The target is a ParB/sulfiredoxin domain-containing protein from an Anaerolineae bacterium, and the sequence used may cover just one domain. All structures and binding effects described here are computed, not measured, and may be mistaken.

Target sequence: MINYLLAREMAGQSGLVEPRTQLELVAAAHNLFNQALFRGKWTRLKGWVSRRSPHLLNLKDVSAKRVIASRHSVGTRVVEINKIQGSSGRVNDFDINFNPVQEHTEHRWQNIAKAYLTGITLPPVKLIEIDDTYFVEDGHHRVSVAKALGQLDIDAEVTVWDYLKPSQPSALQPVCSQCCSSLLKGQLCCS

Starting design: DDEDELRELAREITEFIRRRLRRNGYSDEDIDIYIKIFEIMVMAAYNGGDSEEAFEALIRLLA

A model of the two together, with the target as the first chain:
């Protein structure tokens, strides 16, 4: 439903909801890609100028900072696209907003765009969740196209990675005459 | 060199604009005008100014 309404709005500007001819469909997908690619290239340049990173978070870099205690699937969910800020492997193919930045992605990106524009249900993407942030494991082009079409969320199979959590913040350690750390087994609190 | 990377990015985008506008049938004279608009966009962003009108004009031409 959302893809259908958005595709009508983007493709037509006329407000009509019609099956598109094959030629019009190819042209619409091509135009969407060119616009998304320009946005991606502009985001890179603007990020350099404003000293803000235009790049997706790299899962390997983020996960290297902590010890991962567990990984578990939570099934299929609807995920806000704005929370998808990283990738497990394609950090150079898309910018922080999931715009394409490379022309060689054109064919696959356009094929996904045509699927969205014709209302074909695409399978859920695969995401890894860490601390309320999501990293794309599979489905980078689907995320990119969905965002270019103005979609706010996407269906995703989500795997949660849990870190070993740090203990009590150290700011409480110096005043521990009243804090409740009742146990000598590594807990120090006013207990 | 930081400014060398910015110039390379701007050149890459300029070549992209030229290729797409040529394909869309624009003359080299018109394309040069639109490249100047892009250059103004870059200067506006560099100086913290507003580049949204130029951006919207260019993105429509690339369709």
């Amino acid at each position: 439903m959302i893809n259908y309404l958005l595709a009508r709005e983007m493709a037509g500007q006329s407000g009509l909801v019609e099956p598109r001819t094959q030629l019009e469909l190819v042209a619409a997908a091509h135009n969407l890609f060119n616009q998304a690619l320009f946005r991606g290239k502009w985001t890179r340049l603007k990020g350099w100028v404003s000293r803000r990173s235009p790049h997706l978070l790299n899962l390997k870099d983020v996960s290297a900072k902590r010890v991962i205690a567990s990984r578990h699937s939570v099934g299929t969910r609807v995920v806000e696209i704005n929370k998808i800020q990283g990738s497990s492997g394609r950090v150079n193919d898309f910018d922080i907003n999931f715009n394409p930045v490379q022309e060689h992605t054109e064919h696959r990106w356009q094929n996904i765009a045509k699927a969205y524009l014709t209302g074909i249900t695409l399978p859920p993407v695969k995401l890894i969740e860490i601390d309320d942030t999501y990293f794309v494991e599979d489905g980078h082009h689907r995320v990119s196209v969905a965002k270019a079409l103005g979609q706010l969320d996407i269906d995703a199979e989500v795997t949660v990675w849990d870190y070993l959590k740090p203990s009590q913040p150290s700011a409480l350690q110096p005043v521990c005459s009243q804090c409740c750390s009742s146990l000598l087994k590594g807990q120090l609190c006013c207990s | 060199d930081d400014e060398d990377e910015l110039r390379e990015l701007a050149r890459e985008i300029t070549e992209f604009i030229r290729r797409r506008l040529r394909r869309n049938g624009y003359s080299d004279e018109d394309i040069d005008i639109y490249i100047k608009i892009f250059e103004i966009m870059v200067m506006a962003a560099y100086n913290g100014g507003d580049s949204e009108e130029a951006f919207e004009a260019l993105i429509r031409l690339l369709a």

The design is a 63-residue, three-helix minibinder lying along a helical stretch of the target. Binder helix 1 runs from the target's Trp48 and Val49, past Leu45 and Phe38, to His30, forming salt bridges along the way. Helix 2 covers the target's Trp42, and helix 3 gathers around its Phe38. Each variant is compared with its parent, the best design up to that point. Substituted residues always belong to the binder.

## Variant 1

Ile13→Arg, Arg20→Leu and Tyr46→Leu are made together. Ile13 packs against the target's Phe38, Lys41 and Leu45. Arg20 meets the target's Asn34 and pairs with its Glu106, while Tyr46 rests on its Val49.

Predicted affinity falls far below the parent's, and no reliable pose emerges. A charge in the hydrophobic seat of Ile13 is a plausible cause, although the substitutions cannot be separated.

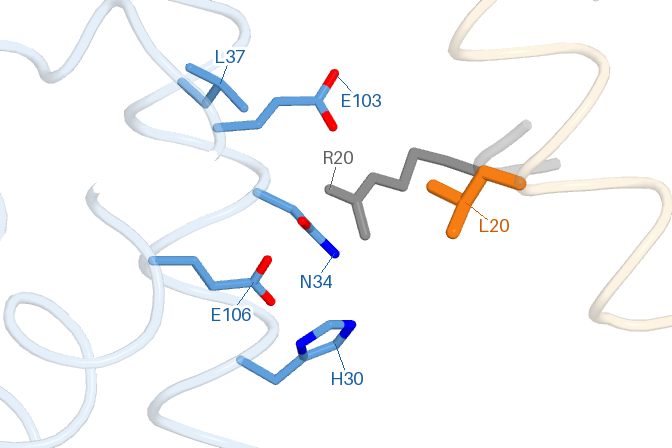
Arg20→Leu near target His30, Asn34 and Glu106, with the old side chain gray, the new one orange and target residues blue. These views use one predicted model apiece and draw its polar contacts as dashes; the discussion ignores those that don't recur across predictions.

## Variant 2

Ala63→Ile enlarges the binder's last residue, which only grazes the target's Asn31 and Gln35.

If tested, this variant should come out far behind the parent. The model cannot place it with confidence. The slight original contact explains little, but a bulky, branched side chain may fit poorly beside these polar residues.

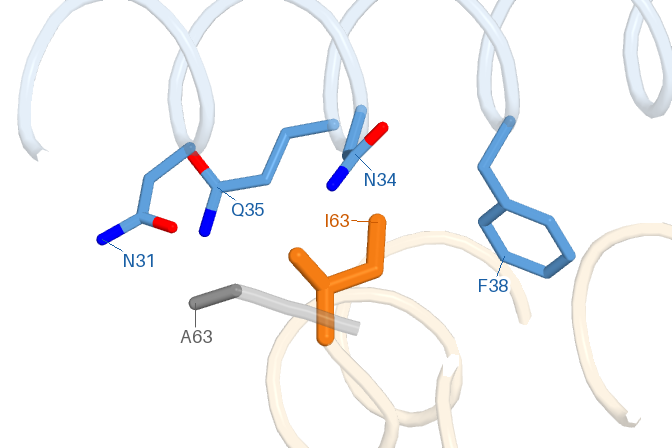
Ala63→Ile with target Asn31, Asn34 and Gln35.

## Variant 3

Phe38→Gly removes a helix 2 ring that packs against the target's Trp42.

The binder's modelled hold loosens greatly, leaving no dependable pose. This lone substitution shows that the position matters, probably because glycine both gives up the aromatic packing and destabilizes the helix.

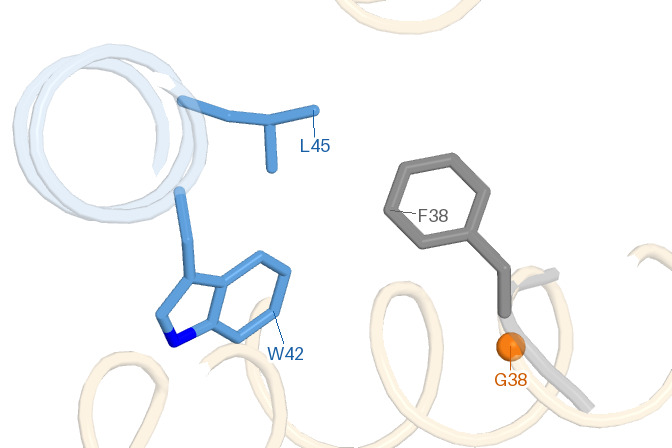
Binder Phe38→Gly with target Trp42 and Leu45.

## Variant 4

This variant combines Leu6→Asn, Arg23→Lys, Leu58→Ser and Leu62→Ile. Leu6 contacts the target's Leu45, Trp48 and Val49, and Arg23 hydrogen-bonds to its His30. Leu58 and Leu62 both lean on the target's Phe38.

Predicted affinity is severely compromised, and the binding mode is uncertain. Asparagine and serine put polar groups into separate hydrophobic patches, and either could be responsible.

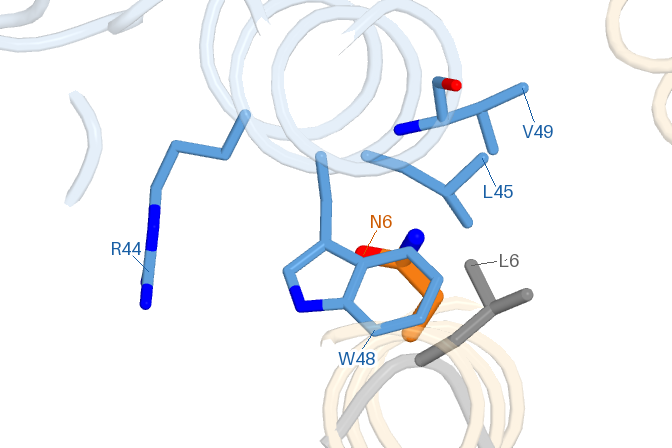
Leu6→Asn with target Leu45, Trp48 and Val49.

## Variant 5

Glu12→Tyr, Val42→Thr and Tyr46→Asn alter helices 1 and 2. Glu12 forms a salt bridge with the target's Lys41, while Val42 and Tyr46 touch its Leu45 and Val49, respectively.

Computed binding trails the parent's by a wide margin, with no trustworthy pose. Losing a charge pair while making nonpolar contacts more polar could account for this.

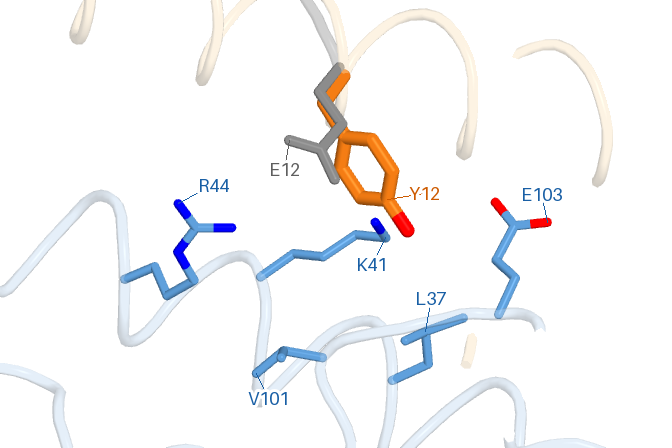
Glu12→Tyr with target Lys41, Arg44 and Glu103.

## Variant 6

The substitutions are Glu5→Val, Ile13→Ala, Phe16→Tyr and Met41→Glu. Glu5 packs on and hydrogen-bonds to the target's Trp48. Ile13 and Phe16 share the target's Phe38 and Lys41, and Met41 lies against its Trp42.

Predicted affinity drops sharply, and the complex is not confidently modelled. Alanine may leave a cavity and glutamate may bury a charge against tryptophan, but neither effect is isolated.

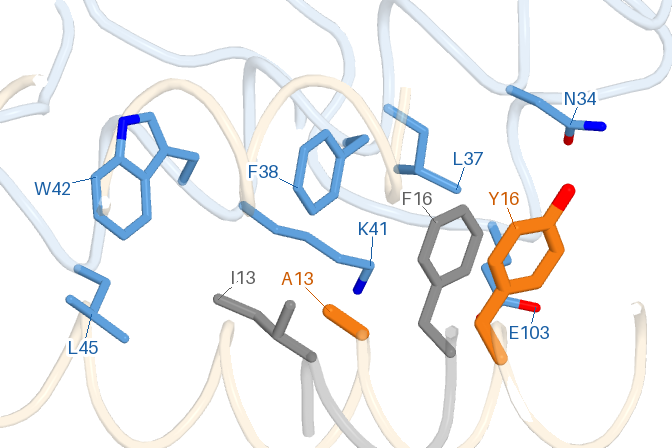
Phe16→Tyr and Ile13→Ala with target Leu37, Phe38, Lys41 and Leu45.

## Variant 7

Glu12→Leu replaces the partner of the target's Lys41. Phe38→Tyr and Ala45→Ser each add a hydroxyl to a residue touching the target's Trp42.

This variant is expected to finish well behind the parent, and it has no convincing pose. Hydroxyls may be costly to bury around the tryptophan, and the lost salt bridge could also contribute.

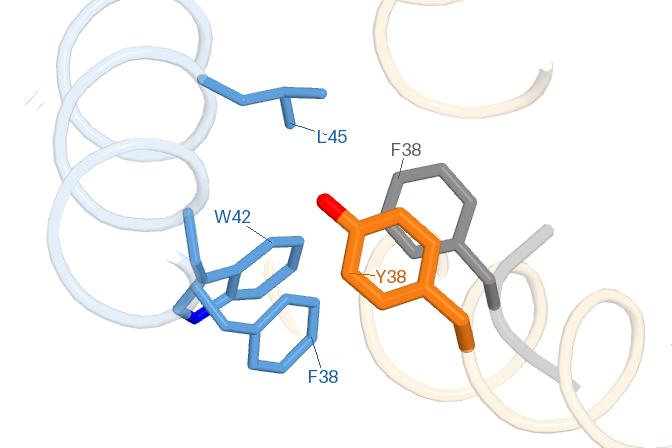
Binder Phe38→Tyr with target Phe38, Trp42 and Leu45.

## Variant 8

Asp2→Glu, Leu6→Ile, Phe55→Lys and Ala63→Met span the binder. Asp2 and Leu6 contact the target's Trp48, Phe55 packs among its Phe38, Arg39 and Trp42, and Ala63 brushes its Asn31 and Gln35.

The predicted hold weakens greatly, and the binder's placement is unresolved. Lysine at 55 is one suspect, since it removes a ring and could bring positive charge near the target's Arg39.

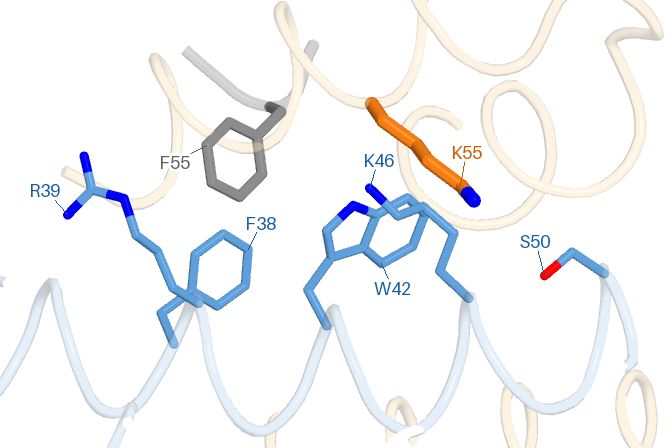
Phe55→Lys with target Phe38, Arg39 and Trp42.

## Variant 9

Leu6→Val shortens a contact with the target's Leu45, Trp48 and Val49. Arg23→His changes the hydrogen-bond partner of its His30, and Phe55→Leu changes the residue spanning its Phe38, Arg39 and Trp42.

Predicted affinity is plainly compromised, and the pose is again unreliable. Leucine is hydrophobic but may not reproduce the broad face of Phe55, though the other substitutions could share the cost.

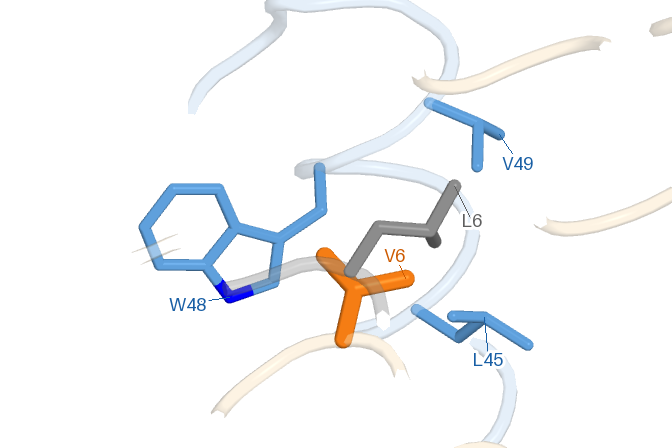
Leu6→Val with target Leu45, Trp48 and Val49.

## Variant 10

Glu5→Lys reverses the charge of a helix 1 residue that packs on and hydrogen-bonds to the target's Trp48.

Computed binding surpasses the parent's. Lys5 keeps the packing but loses the hydrogen bond and sits near the like charge of the target's Arg44, so local contacts do not explain the gain. A small repositioning may help: binder Leu9 now reaches the target's Trp48 and the Ile59 backbone hydrogen-bonds to its Gln35, while Tyr46 slips from its Val49. Lys5 is carried forward.

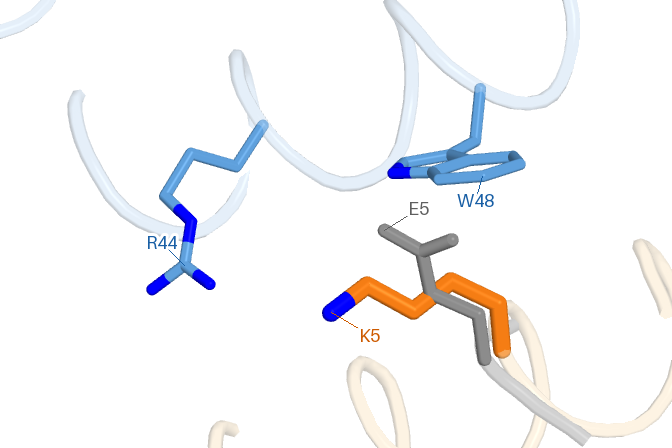
Glu5→Lys with target Arg44 and Trp48.

## Variant 11

Lys5→Phe, Asn24→Met, Asn47→Trp and Ala63→Thr are combined. Lys5 lies on the target's Trp48, neither asparagine makes a steady target contact, and Ala63 skims the target's Asn3, Asn31 and Gln35.

Predicted affinity falls steeply, without a credible pose. The contacts single out no cause, although threonine, like isoleucine earlier, puts a branched side chain at 63.

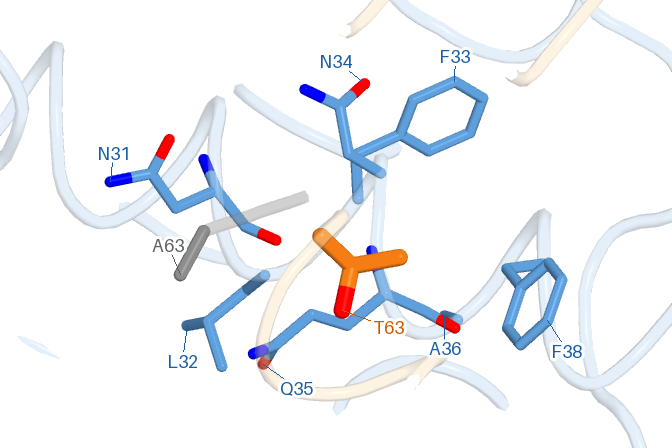
Ala63→Thr with target Asn31, Asn34 and Gln35.

## Variant 12

Gly48→Asp changes a loop residue after helix 2 that has no lasting contact with the target.

If tested, it should rank far below the parent, and its docking is uncertain. Interface contacts offer no explanation. The loop may need a backbone conformation that glycine adopts more readily than aspartate.

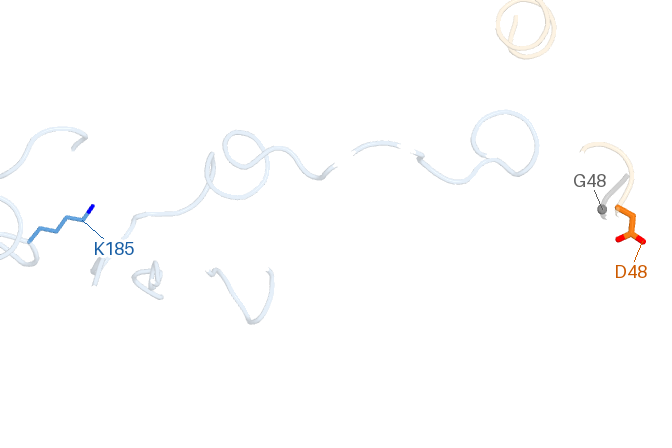
Gly48→Asp with target Lys185.

## Variant 13

Tyr46→Lys replaces a helix 2 ring that now makes only glancing contact with the target's Val49.

The modelled hold tightens. Lys46 packs against that valine, probably using its flexible hydrocarbon stem while the charged tip stays in water. Leucine and asparagine, tried here only alongside other changes, lack that combination. Lys46 joins the parent.

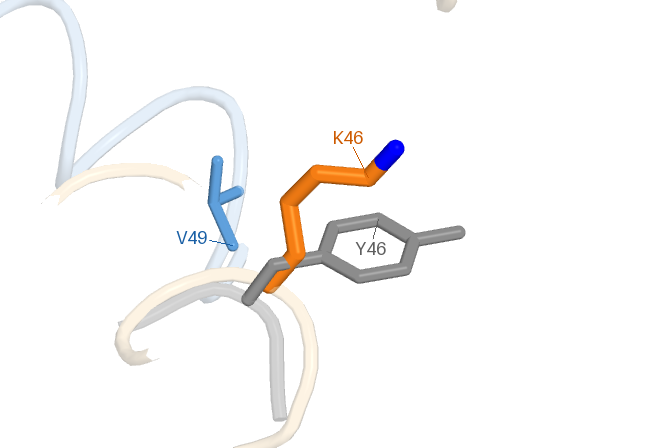
Tyr46→Lys with target Val49.

## Variant 14

This variant carries Asp2→Glu, Phe16→Tyr, Phe55→Tyr and Leu58→Ile. Asp2 packs on the target's Trp48 and hydrogen-bonds to it through the backbone. Phe16 covers the target's Asn34, Leu37, Phe38 and Lys41. Phe55 meets its Phe38, Arg39 and Trp42, and Leu58 its Phe38.

Predicted affinity is compromised. Glu2 gains a salt bridge with the target's Arg51, and Ile58 keeps its contact. Tyr16 hydrogen-bonds to the target's Asn34 but leaves its Phe38 and Lys41, and Tyr55 leaves its Arg39. Binder Ile17 also loses the target's Phe38, and Arg20 a salt bridge with its Glu103. The new polar bonds apparently do not repay these losses.

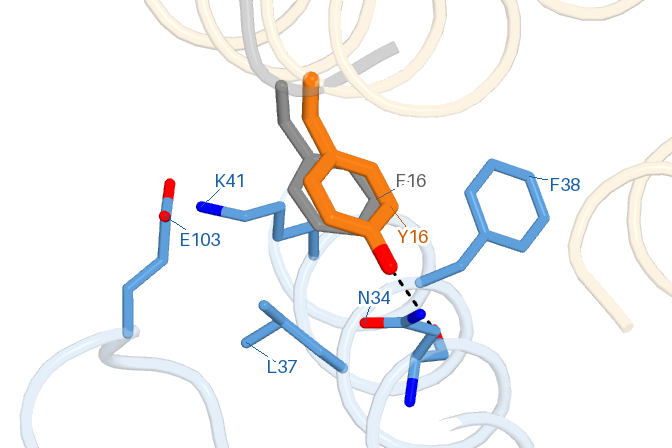
Phe16→Tyr with target Asn34, Leu37, Phe38 and Lys41.

## Variant 15

Asp2→Asn and Leu6→Val alter residues touching the target's Trp48. Leu58→Ile and Ile59→Val alter residues against its Phe38, with Ile59 also meeting its Gln35 and Arg39.

Computed binding exceeds the parent's. Val6, Ile58 and Val59 retain their predecessors' contacts, while Asn2 nearly lets go. The binder's Phe38 now reaches the target's Phe38, and binder Glu56 pairs with the target's Arg39. Helix 1 gives up its Glu12 and Arg20 salt bridges to the target's Arg44 and Glu103, and its Phe16 contact with the target's Lys41.

The reshaped side chains may let helices 2 and 3 seat better, but no single substitution can be credited. All are kept, including Val6 and Ile58, which earlier appeared in variants predicted to be weaker.

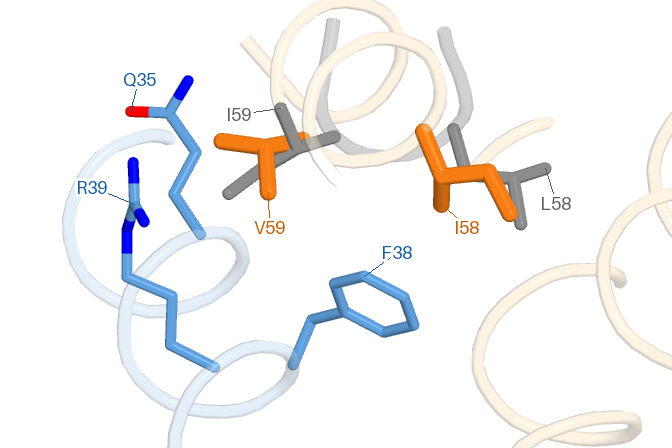
Ile59→Val and Leu58→Ile with target Gln35, Phe38 and Arg39.

## Variant 16

Leu9→Ile, Met41→Lys and Ser51→Leu are made together. Leu9 packs against the target's Arg44, Leu45 and Trp48. Met41 rests on the target's Trp42, which loop residue Ser51 scarcely touches.

Predicted affinity declines heavily, and no pose is well supported. As with glutamate earlier, a charge at 41 may suit the tryptophan surface poorly, though neither was tried alone.

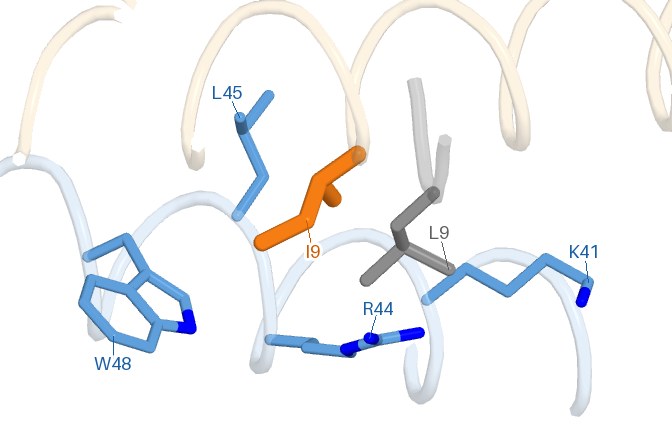
Leu9→Ile with target Arg44, Leu45 and Trp48.

## Variant 17

The substitutions are Ala10→Arg, Arg20→Val and Ala63→Ser. Ala10 lightly touches the target's Leu45, Arg20 packs on its Asn34, and Ala63 grazes its Asn31 and Gln35.

This variant should come out ahead of the parent. Arg10 packs on the target's Leu45, Val20 keeps the contact with its Asn34, and Ser63 settles against its Asn31. The Phe38 rings of binder and target separate again. Arginine's reach and serine's small polar side chain may both help, while Arg20 had already lost its salt bridge. All three are retained.

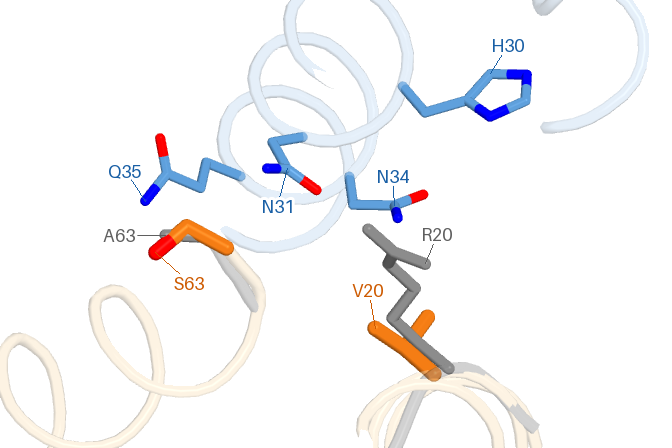
Arg20→Val and Ala63→Ser with target Asn31, Asn34 and Gln35.

## Variant 18

Phe55→His puts a smaller, polar ring in the helix 3 position contacting the target's Phe38, Arg39 and Trp42.

The predicted hold loosens drastically, and a confident placement is lost. This isolated change suggests that the site needs a large, nonpolar aromatic face, consistent with the earlier variants containing lysine, leucine or tyrosine here.

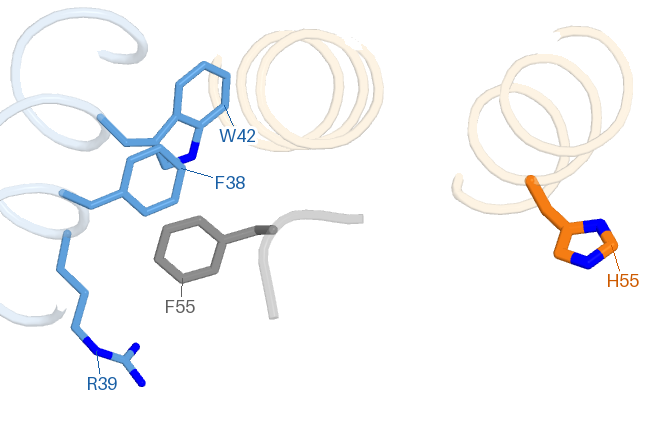
Phe55→His with target Phe38, Arg39 and Trp42.

## The final design and the target's preferences

The best design is variant 17, which has a confidently modelled interface and is predicted to bind far better than the start. It carries Asp2→Asn, Glu5→Lys, Leu6→Val, Ala10→Arg, Arg20→Val, Tyr46→Lys, Leu58→Ile, Ile59→Val and Ala63→Ser.

Final sequence: DNEDKVRELRREITEFIRRVLRRNGYSDEDIDIYIKIFEIMVMAAKNGGDSEEAFEAIVRLLS

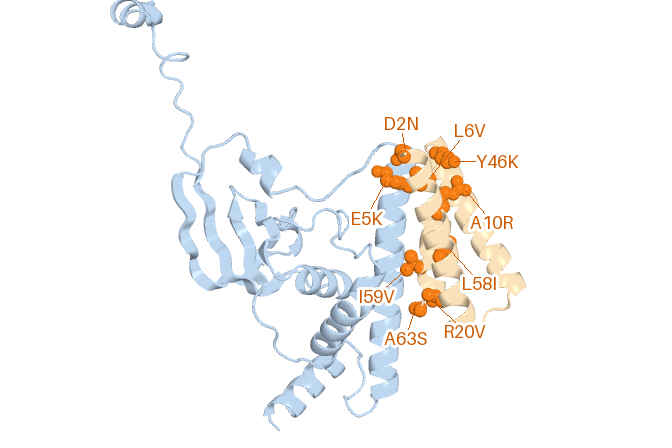
The final complex, with the target pale blue, the binder pale orange and side chains that differ from the start shown as orange spheres.

The predictions favor nonpolar cover for the target's Phe38, Trp42, Leu45 and Trp48. The binder's Phe38 and Phe55 have the most direct support, and both lie on the target's Trp42, together with Met41 and Ala45. Binder Ile13, Phe16, Ile17, Ile58, Val59 and Leu62 surround the target's Phe38, while Val6 and Leu9 cover its Leu45 and Trp48.

At the margins, the predictions favor long, flexible side chains: lysine at binder positions 5 and 46 and, less certainly, arginine at 10. Binder Glu12, Arg19 and Glu56 supply complementary charges for the target's Lys41, Glu103 and Arg39. Position 63 appears to suit a small, unbranched residue, and loop position 48 is best left as glycine. The changes to avoid are charged or polar groups in the central packing, loss of the binder's phenylalanine rings, bulk at its C-terminus, and hydrogen bonds gained at the expense of hydrophobic contact.